Target: 7,8-dihydroneopterin aldolase, a bacterial enzyme: MENIIRIKKATFYGYHGVRSEEQSVGGKFEADVDIYTDFSSAAKKDSLHETIDYHKVYKFLYRMALEQKYYLIESLAIRIADELLINFQTINKVAVRIRKNNPPLGGVVDCVEVEVIKERKDL

Starting antibody, variable domains, each chain numbered sequentially: VH: QVQLVQSGAEVKKPGSSVKVSCRASGGTLRNYVVSWVRQAPGQGLEWMGGIFPLSGRTHYAQKFQGRVTITADASTSTAYMELSSLRSEDTAVYYCARSRPDPQIPNPEWPDELDYWGQGTLVTVSS VL: AIRMTQSPSSVSASVGDRVTITCRASQSIYKSVAWYQQKPGKAPKLLIYSASSLQSGVPSRFSGSGSGTDFTLTISSLQPEDFATYYCQQDWGLVLTFGPGTKVDIK

Folding the sequences together gives this model.
């Protein structure tokens, strides 16, 4: 059985990007996180202590966003996926999507999105 | 039960430095963030910074950036706080404290709420 | 840094009174608030974590509530040993910030 908890459109200020203005002033980005975990026991018992506390996941993401300031959004996505698996031992698999809205491209594009999918076995 | 034991009171002159130690007994600090919190006489609590001893990762309050250095020896479960360029307003009790453990995040490297506190170390800065 | 304010700065109360202390954060911090009790000459003691969770060994007359920016510590029936200073503290970001404290004195 594959169970999923999704955090959708988490919005953060971070110091990410290749330009010095982005690194010193900070920029806005959005993240989605899909958490693959077994919460069947928690659901049967109606027990918060037997499932992933998604408030703790969100807080972890927030702290990572504040800390990291020199990586491409590709690097940020990979790092988030790795750190979630390392620090939340009951997560089996994650999908992390990072968006940079209104990118400076020459055309009409809403955002650029990077997705990283990582399983515990890939550690 | 873990106890945090700090080094003894110190009297210092302006312009000097002080280094306070904090050692765990009956437990460990090596895989917990250890914070330093000070309290001037009659004043509130002021967080200075913290360290995760295994990695050496530190976080500092902006007010103390450049004057405080927090270090640790994971093998002895001891943390240290050094405050330089002391002024009279640095007269305070300095506490070490350990972040509360979280079963879902066994090795948190960021400070959280503080469940065990040392006894405090009075540092007096006077000429 | 996230600023924490507390109200009132002090309160005079009698044994058996219900005491309410409030804490406000300068931004939304969800439930990332802890409450501490400190008596003169002693280190602070953790009472409440995650806004409303009671720390082990803390009497059930203490309770916490709130989410977002506004948080409350309640002592349902004040006891003689509860005369102390109470601090809120945020742990949402990379640094911790304490409120200025609320002194609870005997009336």
């Amino acid at each position: 059985m594959e169970n999923i908890i999704r955090i959708k459109k988490a919005t953060f200020y971070g110091y990410h990007g290749v330009r010095s203005e982005e690194q010193s002033v900070g920029g806005k980005f959005e993240a989605d996180v899909d958490i693959y975990t077994d919460f069947s026991s928690a659901a049967k018992k109606d027990s918060l202590h037997e499932t992933i506390d998604y408030h703790k996941v969100y807080k972890f993401l927030y702290r990572m966003a504040l800390e990291q300031k020199y990586y491409l959004i590709e690097s940020l996505a990979i790092r988030i996926a790795d750190e979630l698996l390392i620090n939340f031992q009951t997560i089996n698999k994650v999908a992390v999507r990072i968006r940079k809205n209104n990118p400076p491209l020459g055309g009409v594009v809403d955002c650029v999105e990077v997705e990283v999918i990582k399983e515990r076995k890939d550690l | 039960q873990v106890q945090l034991v700090q080094s003894g009171a110190e009297v210092k002159k302006p312009g000097s430095s002080v280094k306070v130690s904090c050692r765990a007994s009956g437990g460990t600090l090596r895989n917990y963030v250890v914070s330093w919190v000070r309290q001037a006489p009659g004043q509130g609590l002021e967080w200075m910074g913290g360290i995760f001893p295994l990695s050496g990762r530190t976080h500092y309050a902006q007010k103390f950036q450049g004057r405080v250095t927090i270090t640790a020896d994971a093998s002895t479960s001891t943390a240290y706080m050094e405050l330089s360029s002391l002024r009279s307003e640095d007269t305070a009790v300095y506490y070490c404290a350990r972040s509360r453990p979280d079963p879902q995040i066994p090795n948190p490297e960021w400070p959280d709420e503080l469940d065990y506190w040392g006894q405090g170390t009075l540092v007096t800065v006077s000429s | 840094a996230i600023r924490m304010t507390q109200s009132p700065s002090s309160v005079s109360a009698s044994v058996g009174d219900r005491v309410t202390i409030t804490c406000r954060a300068s931004q939304s911090i969800y439930k990332s608030v802890a409450w501490y009790q400190q008596k003169p000459g002693k280190a602070p003691k953790l009472l409440i974590y995650s806004a409303s969770s009671l720390q082990s060994g803390v009497p059930s007359r203490f309770s916490g509530s709130g989410s977002g920016t506004d948080f409350t510590l309640t002592i349902s029936s004040l006891q003689p040993e509860d005369f102390a200073t109470y601090y809120c503290q945020q742990d949402w970001g990379l640094v911790l910030t304490f409120g200025p404290g609320t002194k609870v004195d005997i009336k």

Every structure and every binding effect reported here was computed, not measured in a laboratory.

### Design 1: heavy N107Y and light Q27W

The starting antibody served as the first baseline. Heavy N107, in the CDR-H3 loop, only grazed target N87. Light Q27, in CDR-L1, sat at the rim of the interface with a similarly marginal touch on target Y62. Both substitutions exchanged a polar side chain for a large aromatic one.

In the N107Y and Q27W variant, recognition of the target was predicted to be better. Both substitutions were carried into the new baseline. In the model, heavy Y107 and light W27 still made only glancing contact with N87 and Y62, so the contacts did not explain the gain. Nor could it be assigned to either substitution.

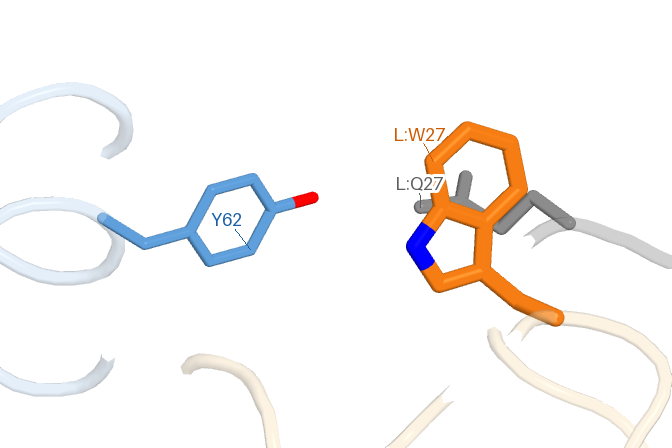
Light Q27W, with the old side chain in gray, the new one in orange and target residue Y62 in blue. In every panel, a dashed line is a polar contact in that particular model; the discussion ignores those that don't recur across predictions.

### Design 2: heavy Q104V

Heavy Q104 sat in CDR-H3, where its side chain hydrogen-bonded to the backbone of target T51 and D53 and packed against I52. The substitution put a shorter, purely hydrophobic side chain there.

It was binding to the target that was assessed for the Q104V variant, and it was predicted to bind far less strongly than the baseline, which stayed unchanged. V104 had no dependable position in the model. The likely reason is that valine's side chain cannot form hydrogen bonds, leaving the polar backbone at T51 and D53 without its partner.

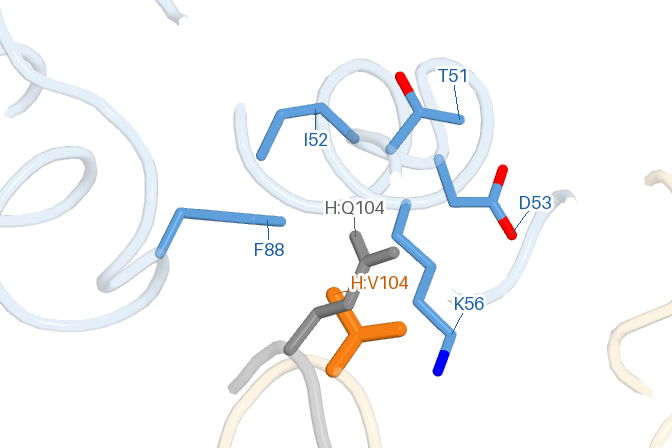
Heavy Q104V, with target residues T51, I52, D53, K56 and F88.

### Design 3: light D91G and light G93L

Both positions lay in CDR-L3. Light D91 made a salt bridge to target K59, and its backbone hydrogen-bonded to K59 and R63. Light G93, with no side chain, offered a backbone hydrogen bond to R63. The pair removed a charge at one position and added a greasy side chain at the other.

The grip of the D91G and G93L variant on the target was predicted to loosen, and the baseline was kept. G91 retained both backbone hydrogen bonds but had no side chain for the salt bridge. L93 kept its backbone bond and gained packing on Y62 and L66. Elsewhere, heavy W110 lost its packing on E67, and heavy D112 its salt bridge to R63. Losing negative charge beside K59 and R63 probably cost more than the new packing returned, though the pair was not separated.

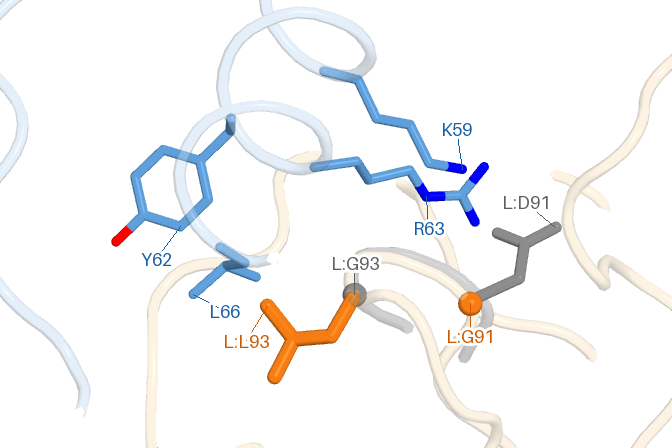
Light D91G and G93L, with target residues K59, Y62, R63 and L66.

### Design 4: heavy W110F and heavy D112P

Heavy W110, in CDR-H3, packed on target F60, R63, M64 and E67 and also hydrogen-bonded to E67. Two residues along, heavy D112 made salt bridges to K59 and R63. One substitution chose a smaller aromatic ring, the other an uncharged proline.

Note re W110F and D112P: together they were predicted to weaken affinity for the target by a large margin. Neither was kept. F110 packed only on F60 and R63, and P112 made no steady contact. Heavy D102 lost its packing on K56, light S32 its hydrogen bond to K59, and light L94 its packing on L66. Some contacts appeared: a backbone hydrogen bond from heavy E109 to N87, and packing of light I2 and W27 on Y62. The smaller ring and the missing charge are both plausible causes, and this design could not tell them apart.

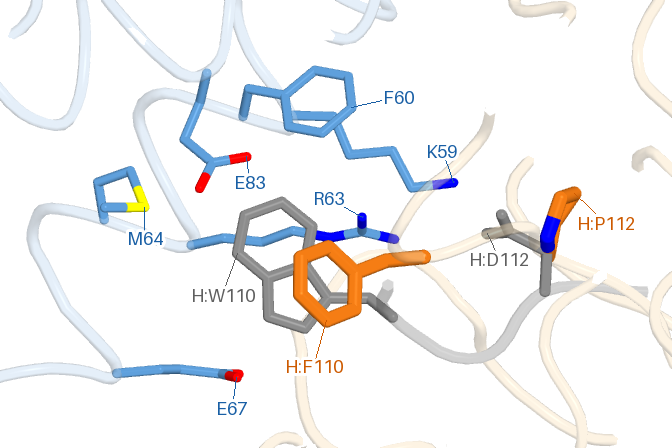
Heavy W110F and D112P, with target residues K59, F60, R63, M64, E67 and E83.

### Design 5: heavy P106K

Heavy P106, in CDR-H3, packed on target Q89. The substitution replaced a compact, rigid residue with a long, flexible, positively charged one.

P106K on the binder: predicted binding was up on the baseline, and K106 became part of it. K106 packed on both N87 and Q89 and formed a backbone-to-backbone hydrogen bond with N87. Its neighbors also gained: heavy Q104 packed on F88, while heavy Y107 packed on I86 and made a backbone hydrogen bond to N87. Lysine's longer, flexible side chain probably suited this polar stretch better than proline.

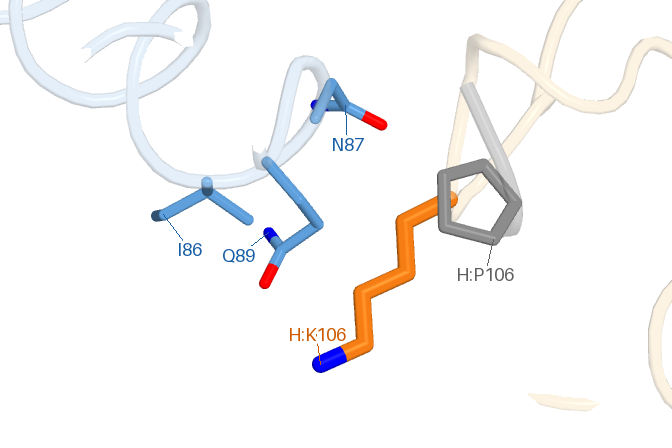
Heavy P106K, with target residues I86, N87 and Q89.

### Design 6: heavy I105L and heavy D112T

In the new baseline, heavy I105 of CDR-H3 packed on target N87 and F88, and heavy D112 still bridged K59 and R63. The first substitution kept a hydrophobic side chain of the same size but different branching; the second replaced a charged side chain with a neutral one.

With I105L and D112T, the predicted affinity of the binder for the target fell sharply, so the baseline stood. L105 kept its packing on F88 but not on N87. T112 was left with a faint touch on R63, and heavy Q104 lost its packing on F88. Threonine carries no charge to offer K59 and R63, which probably accounts for part of the loss; the share due to leucine is unknown.

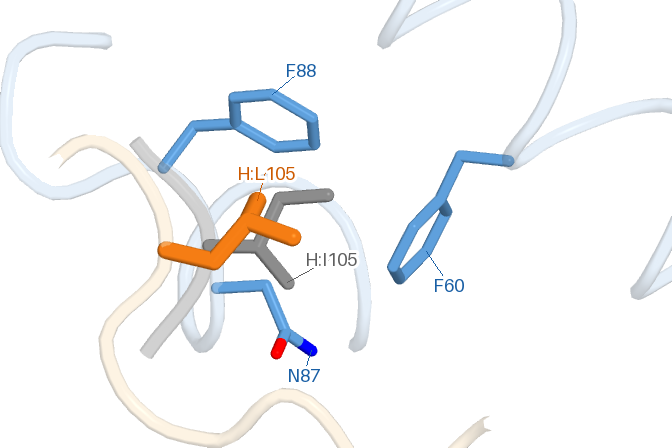
Heavy I105L, with target residues F60, N87 and F88.

### Design 7: heavy I105E and light G93E

Heavy I105 packed on target N87 and F88, while light G93 made its backbone hydrogen bond to R63. Both became glutamate, placing a negative charge in each CDR3 loop.

In the I105E and G93E variant, recognition of the target was predicted to be far poorer, and the baseline did not change. Neither glutamate settled into a reliable modelled position. A charged side chain is a poor match for the hydrophobic ring of F88, which may explain much of the drop, but the effect of G93E was not isolated.

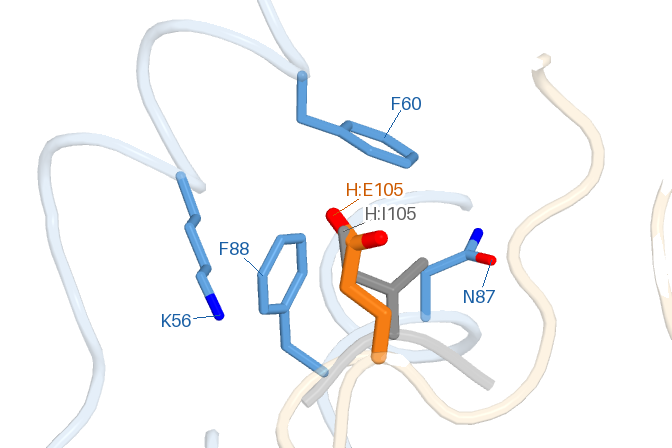
Heavy I105E, with target residues K56, F60, N87 and F88.

### Design 8: light D91E and light G93R

Light D91 held its salt bridge to target K59 and its backbone hydrogen bonds to K59 and R63. Light G93 contributed a backbone hydrogen bond to R63. The pair lengthened the acid by one carbon and added a large, positively charged side chain nearby.

It was again binding to the target that was assessed, and the D91E and G93R variant was predicted to bind less strongly than the baseline, which was retained. E91 kept the backbone bonds but not the salt bridge. R93 kept its backbone bond, hydrogen-bonded to Y62 and packed on Y62 and L66. Extra positive charge near K59 and R63 may have offset those added contacts.

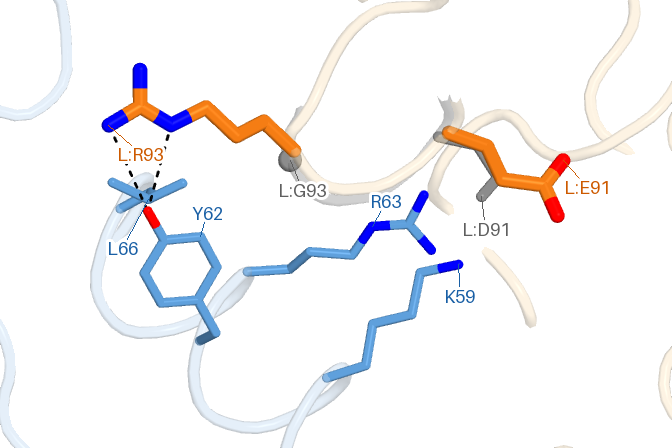
Light D91E and G93R, with target residues K59, Y62, R63 and L66.

### Design 9: light S32I and light D91Y

Light S32, in CDR-L1, hydrogen-bonded to target K59, the same lysine that light D91 held by a salt bridge. Both substitutions removed that polar or charged chemistry, one for an aliphatic side chain and one for an aromatic.

The grip of the S32I and D91Y variant on the target was predicted to loosen, and neither substitution was adopted. I32 packed on K59 without a hydrogen bond. Y91 kept the backbone bonds to K59 and R63 but lost the salt bridge. Heavy Q104 also lost its packing on F88. K59 had probably been better served by polar and negatively charged partners.

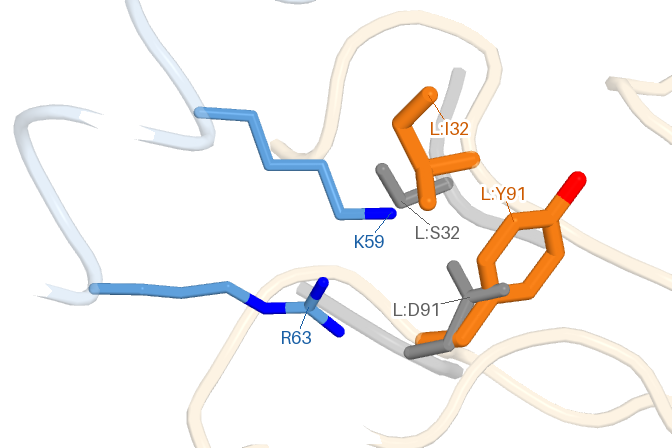
Light S32I and D91Y, with target residues K59 and R63.

### Design 10: heavy Y32H and heavy R57K

Heavy Y32, in CDR-H1, made no steady contact with the target. Heavy R57, in CDR-H2, formed a salt bridge with target E67. The second substitution exchanged one positively charged residue for another.

Note re Y32H and R57K: the pair was predicted to improve affinity for the target, and both entered the baseline. H32 still made no steady contact, and K57 kept the salt bridge with E67. The listed contacts were therefore unchanged and did not explain the gain, nor which substitution produced it.

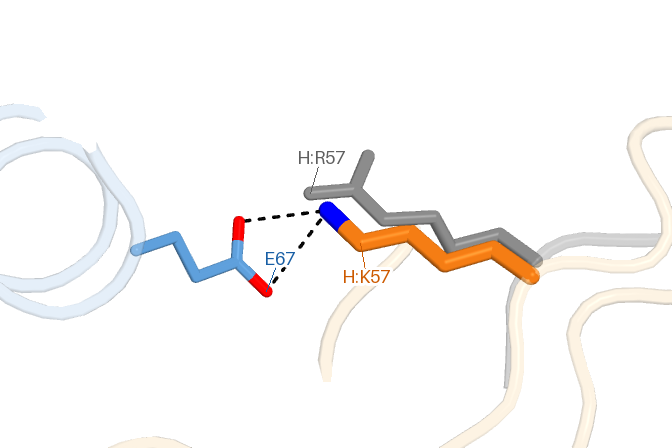
Heavy R57K, with target residue E67.

### Design 11: heavy Y107V and light L94I

Heavy Y107, introduced in the first design, now packed on target I86 and made a backbone hydrogen bond to N87. Light L94, in CDR-L3, packed on R63, L66 and E67. Both substitutions introduced side chains branched close to the backbone.

Y107V and L94I on the binder: predicted binding was far down on the baseline, which remained in place. V107 kept the backbone bond but lost the packing on I86, while I94 kept all three of its contacts. Loss of the large aromatic side chain is the more visible candidate, though L94I cannot be cleared.

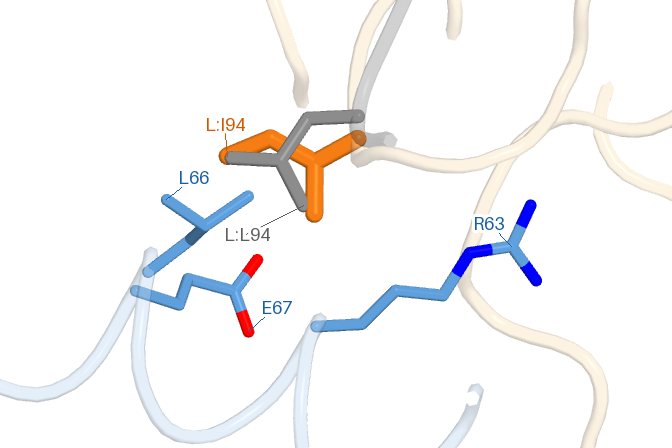
Light L94I, with target residues R63, L66 and E67.

### Design 12: heavy Q104H and light Y30N

Heavy Q104 still hydrogen-bonded through its side chain to the backbone of target T51 and D53. Light Y30, in CDR-L1, hydrogen-bonded to H55 and packed on it. Histidine and asparagine were both polar replacements.

With Q104H and Y30N, the predicted affinity of the binder for the target fell, and the baseline was kept. H104 had only light contact with H49, T51, K56, N87 and F88, and the two hydrogen bonds were gone. N30 just brushed H55. Polarity alone was evidently not enough to preserve either set of contacts in the model.

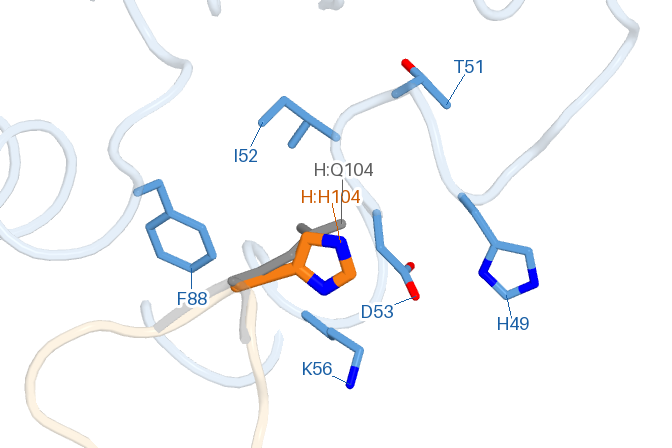
Heavy Q104H, with target residues H49, T51, I52, D53, K56 and F88.

### Design 13: light W92V

Light W92, in CDR-L3, packed on target Y58, K59 and Y62, with a backbone hydrogen bond to R63. Valine offered a much smaller, non-aromatic surface.

In the W92V variant, recognition of the target was predicted to be poorer, and W92 stayed. V92 kept the backbone bond and the packing on Y62 but no longer packed on Y58 or K59. Light Y30 gained packing on Y58 but lost its hydrogen bond to H55; light S32 exchanged its hydrogen bond to K59 for one to H55. Valine was probably too small to cover the surface that tryptophan had covered.

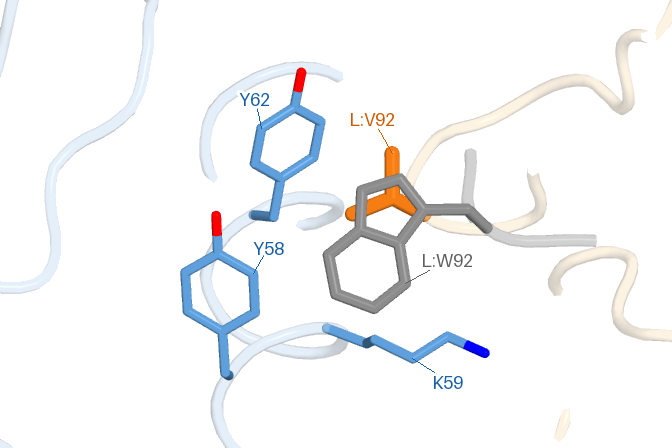
Light W92V, with target residues Y58, K59 and Y62.

### Design 14: heavy D112E

Heavy D112 made salt bridges to target K59 and R63. Glutamate kept the negative charge on a side chain one carbon longer.

It was binding to the target that was assessed for the D112E variant, which was predicted to bind about as strongly as the baseline. The substitution was not carried forward. E112 kept both salt bridges, which probably explains the even result.

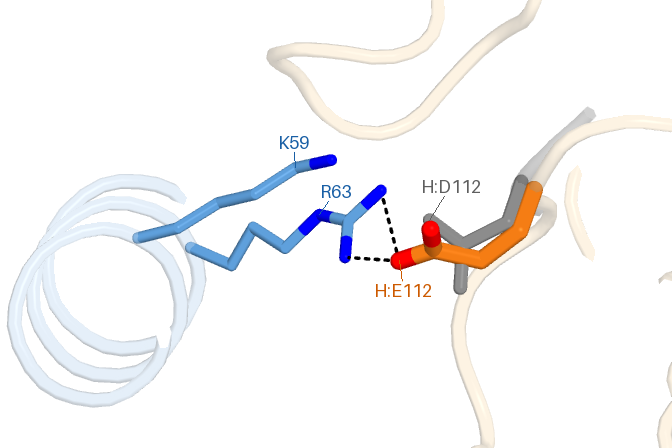
Heavy D112E, with target residues K59 and R63.

### The final design

The best design overall was the baseline set by design 10, carrying heavy Y32H, R57K, P106K and N107Y with light Q27W. It was predicted to bind far more strongly than the starting antibody.

Final antibody, heavy and light variable domains: VH: QVQLVQSGAEVKKPGSSVKVSCRASGGTLRNHVVSWVRQAPGQGLEWMGGIFPLSGKTHYAQKFQGRVTITADASTSTAYMELSSLRSEDTAVYYCARSRPDPQIKYPEWPDELDYWGQGTLVTVSS VL: AIRMTQSPSSVSASVGDRVTITCRASWSIYKSVAWYQQKPGKAPKLLIYSASSLQSGVPSRFSGSGSGTDFTLTISSLQPEDFATYYCQQDWGLVLTFGPGTKVDIK

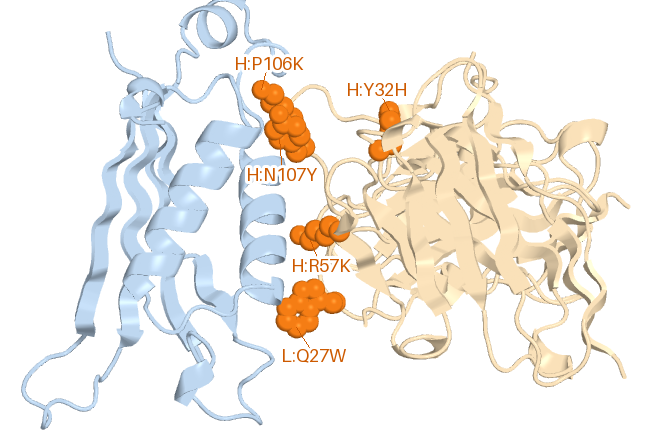
The whole final complex, with the target in pale blue, the binder in pale orange and the side chains that differ from the start as orange spheres.

### What this target wants from a binder

The predictions favored negative charge facing target K59 and R63. At heavy 112, aspartate and glutamate scored alike, while proline and threonine accompanied large losses, each alongside another substitution. At light 91, glycine, glutamate and tyrosine all lost the salt bridge to K59 in weaker designs, so aspartate looked the best choice there, although every test was paired.

Heavy 104 favored glutamine, whose side chain reached the backbone of T51 and D53. Valine alone was strongly unfavorable, and histidine, tested with another change, did no better than a weaker result. Light 92 favored a broad aromatic side chain over Y58, K59 and Y62. Heavy W110 appeared to play a similar part over F60, R63, M64 and E67, but it was tested only in a pair.

Along N87 and Q89, lysine at heavy 106 was favored over proline. Tyrosine at heavy 107 and isoleucine at heavy 105 looked worth keeping, with the doubt that paired tests leave. At heavy 57, a positive charge opposite E67 was kept throughout, and either arginine or lysine could supply it.

The predictions advised against removing the acids near K59 and R63, placing a charge against F88, or shrinking the large aromatics. They also gave no support for adding a side chain at light G93: leucine, glutamate and arginine all appeared in weaker designs, even where they gained contacts, though never alone.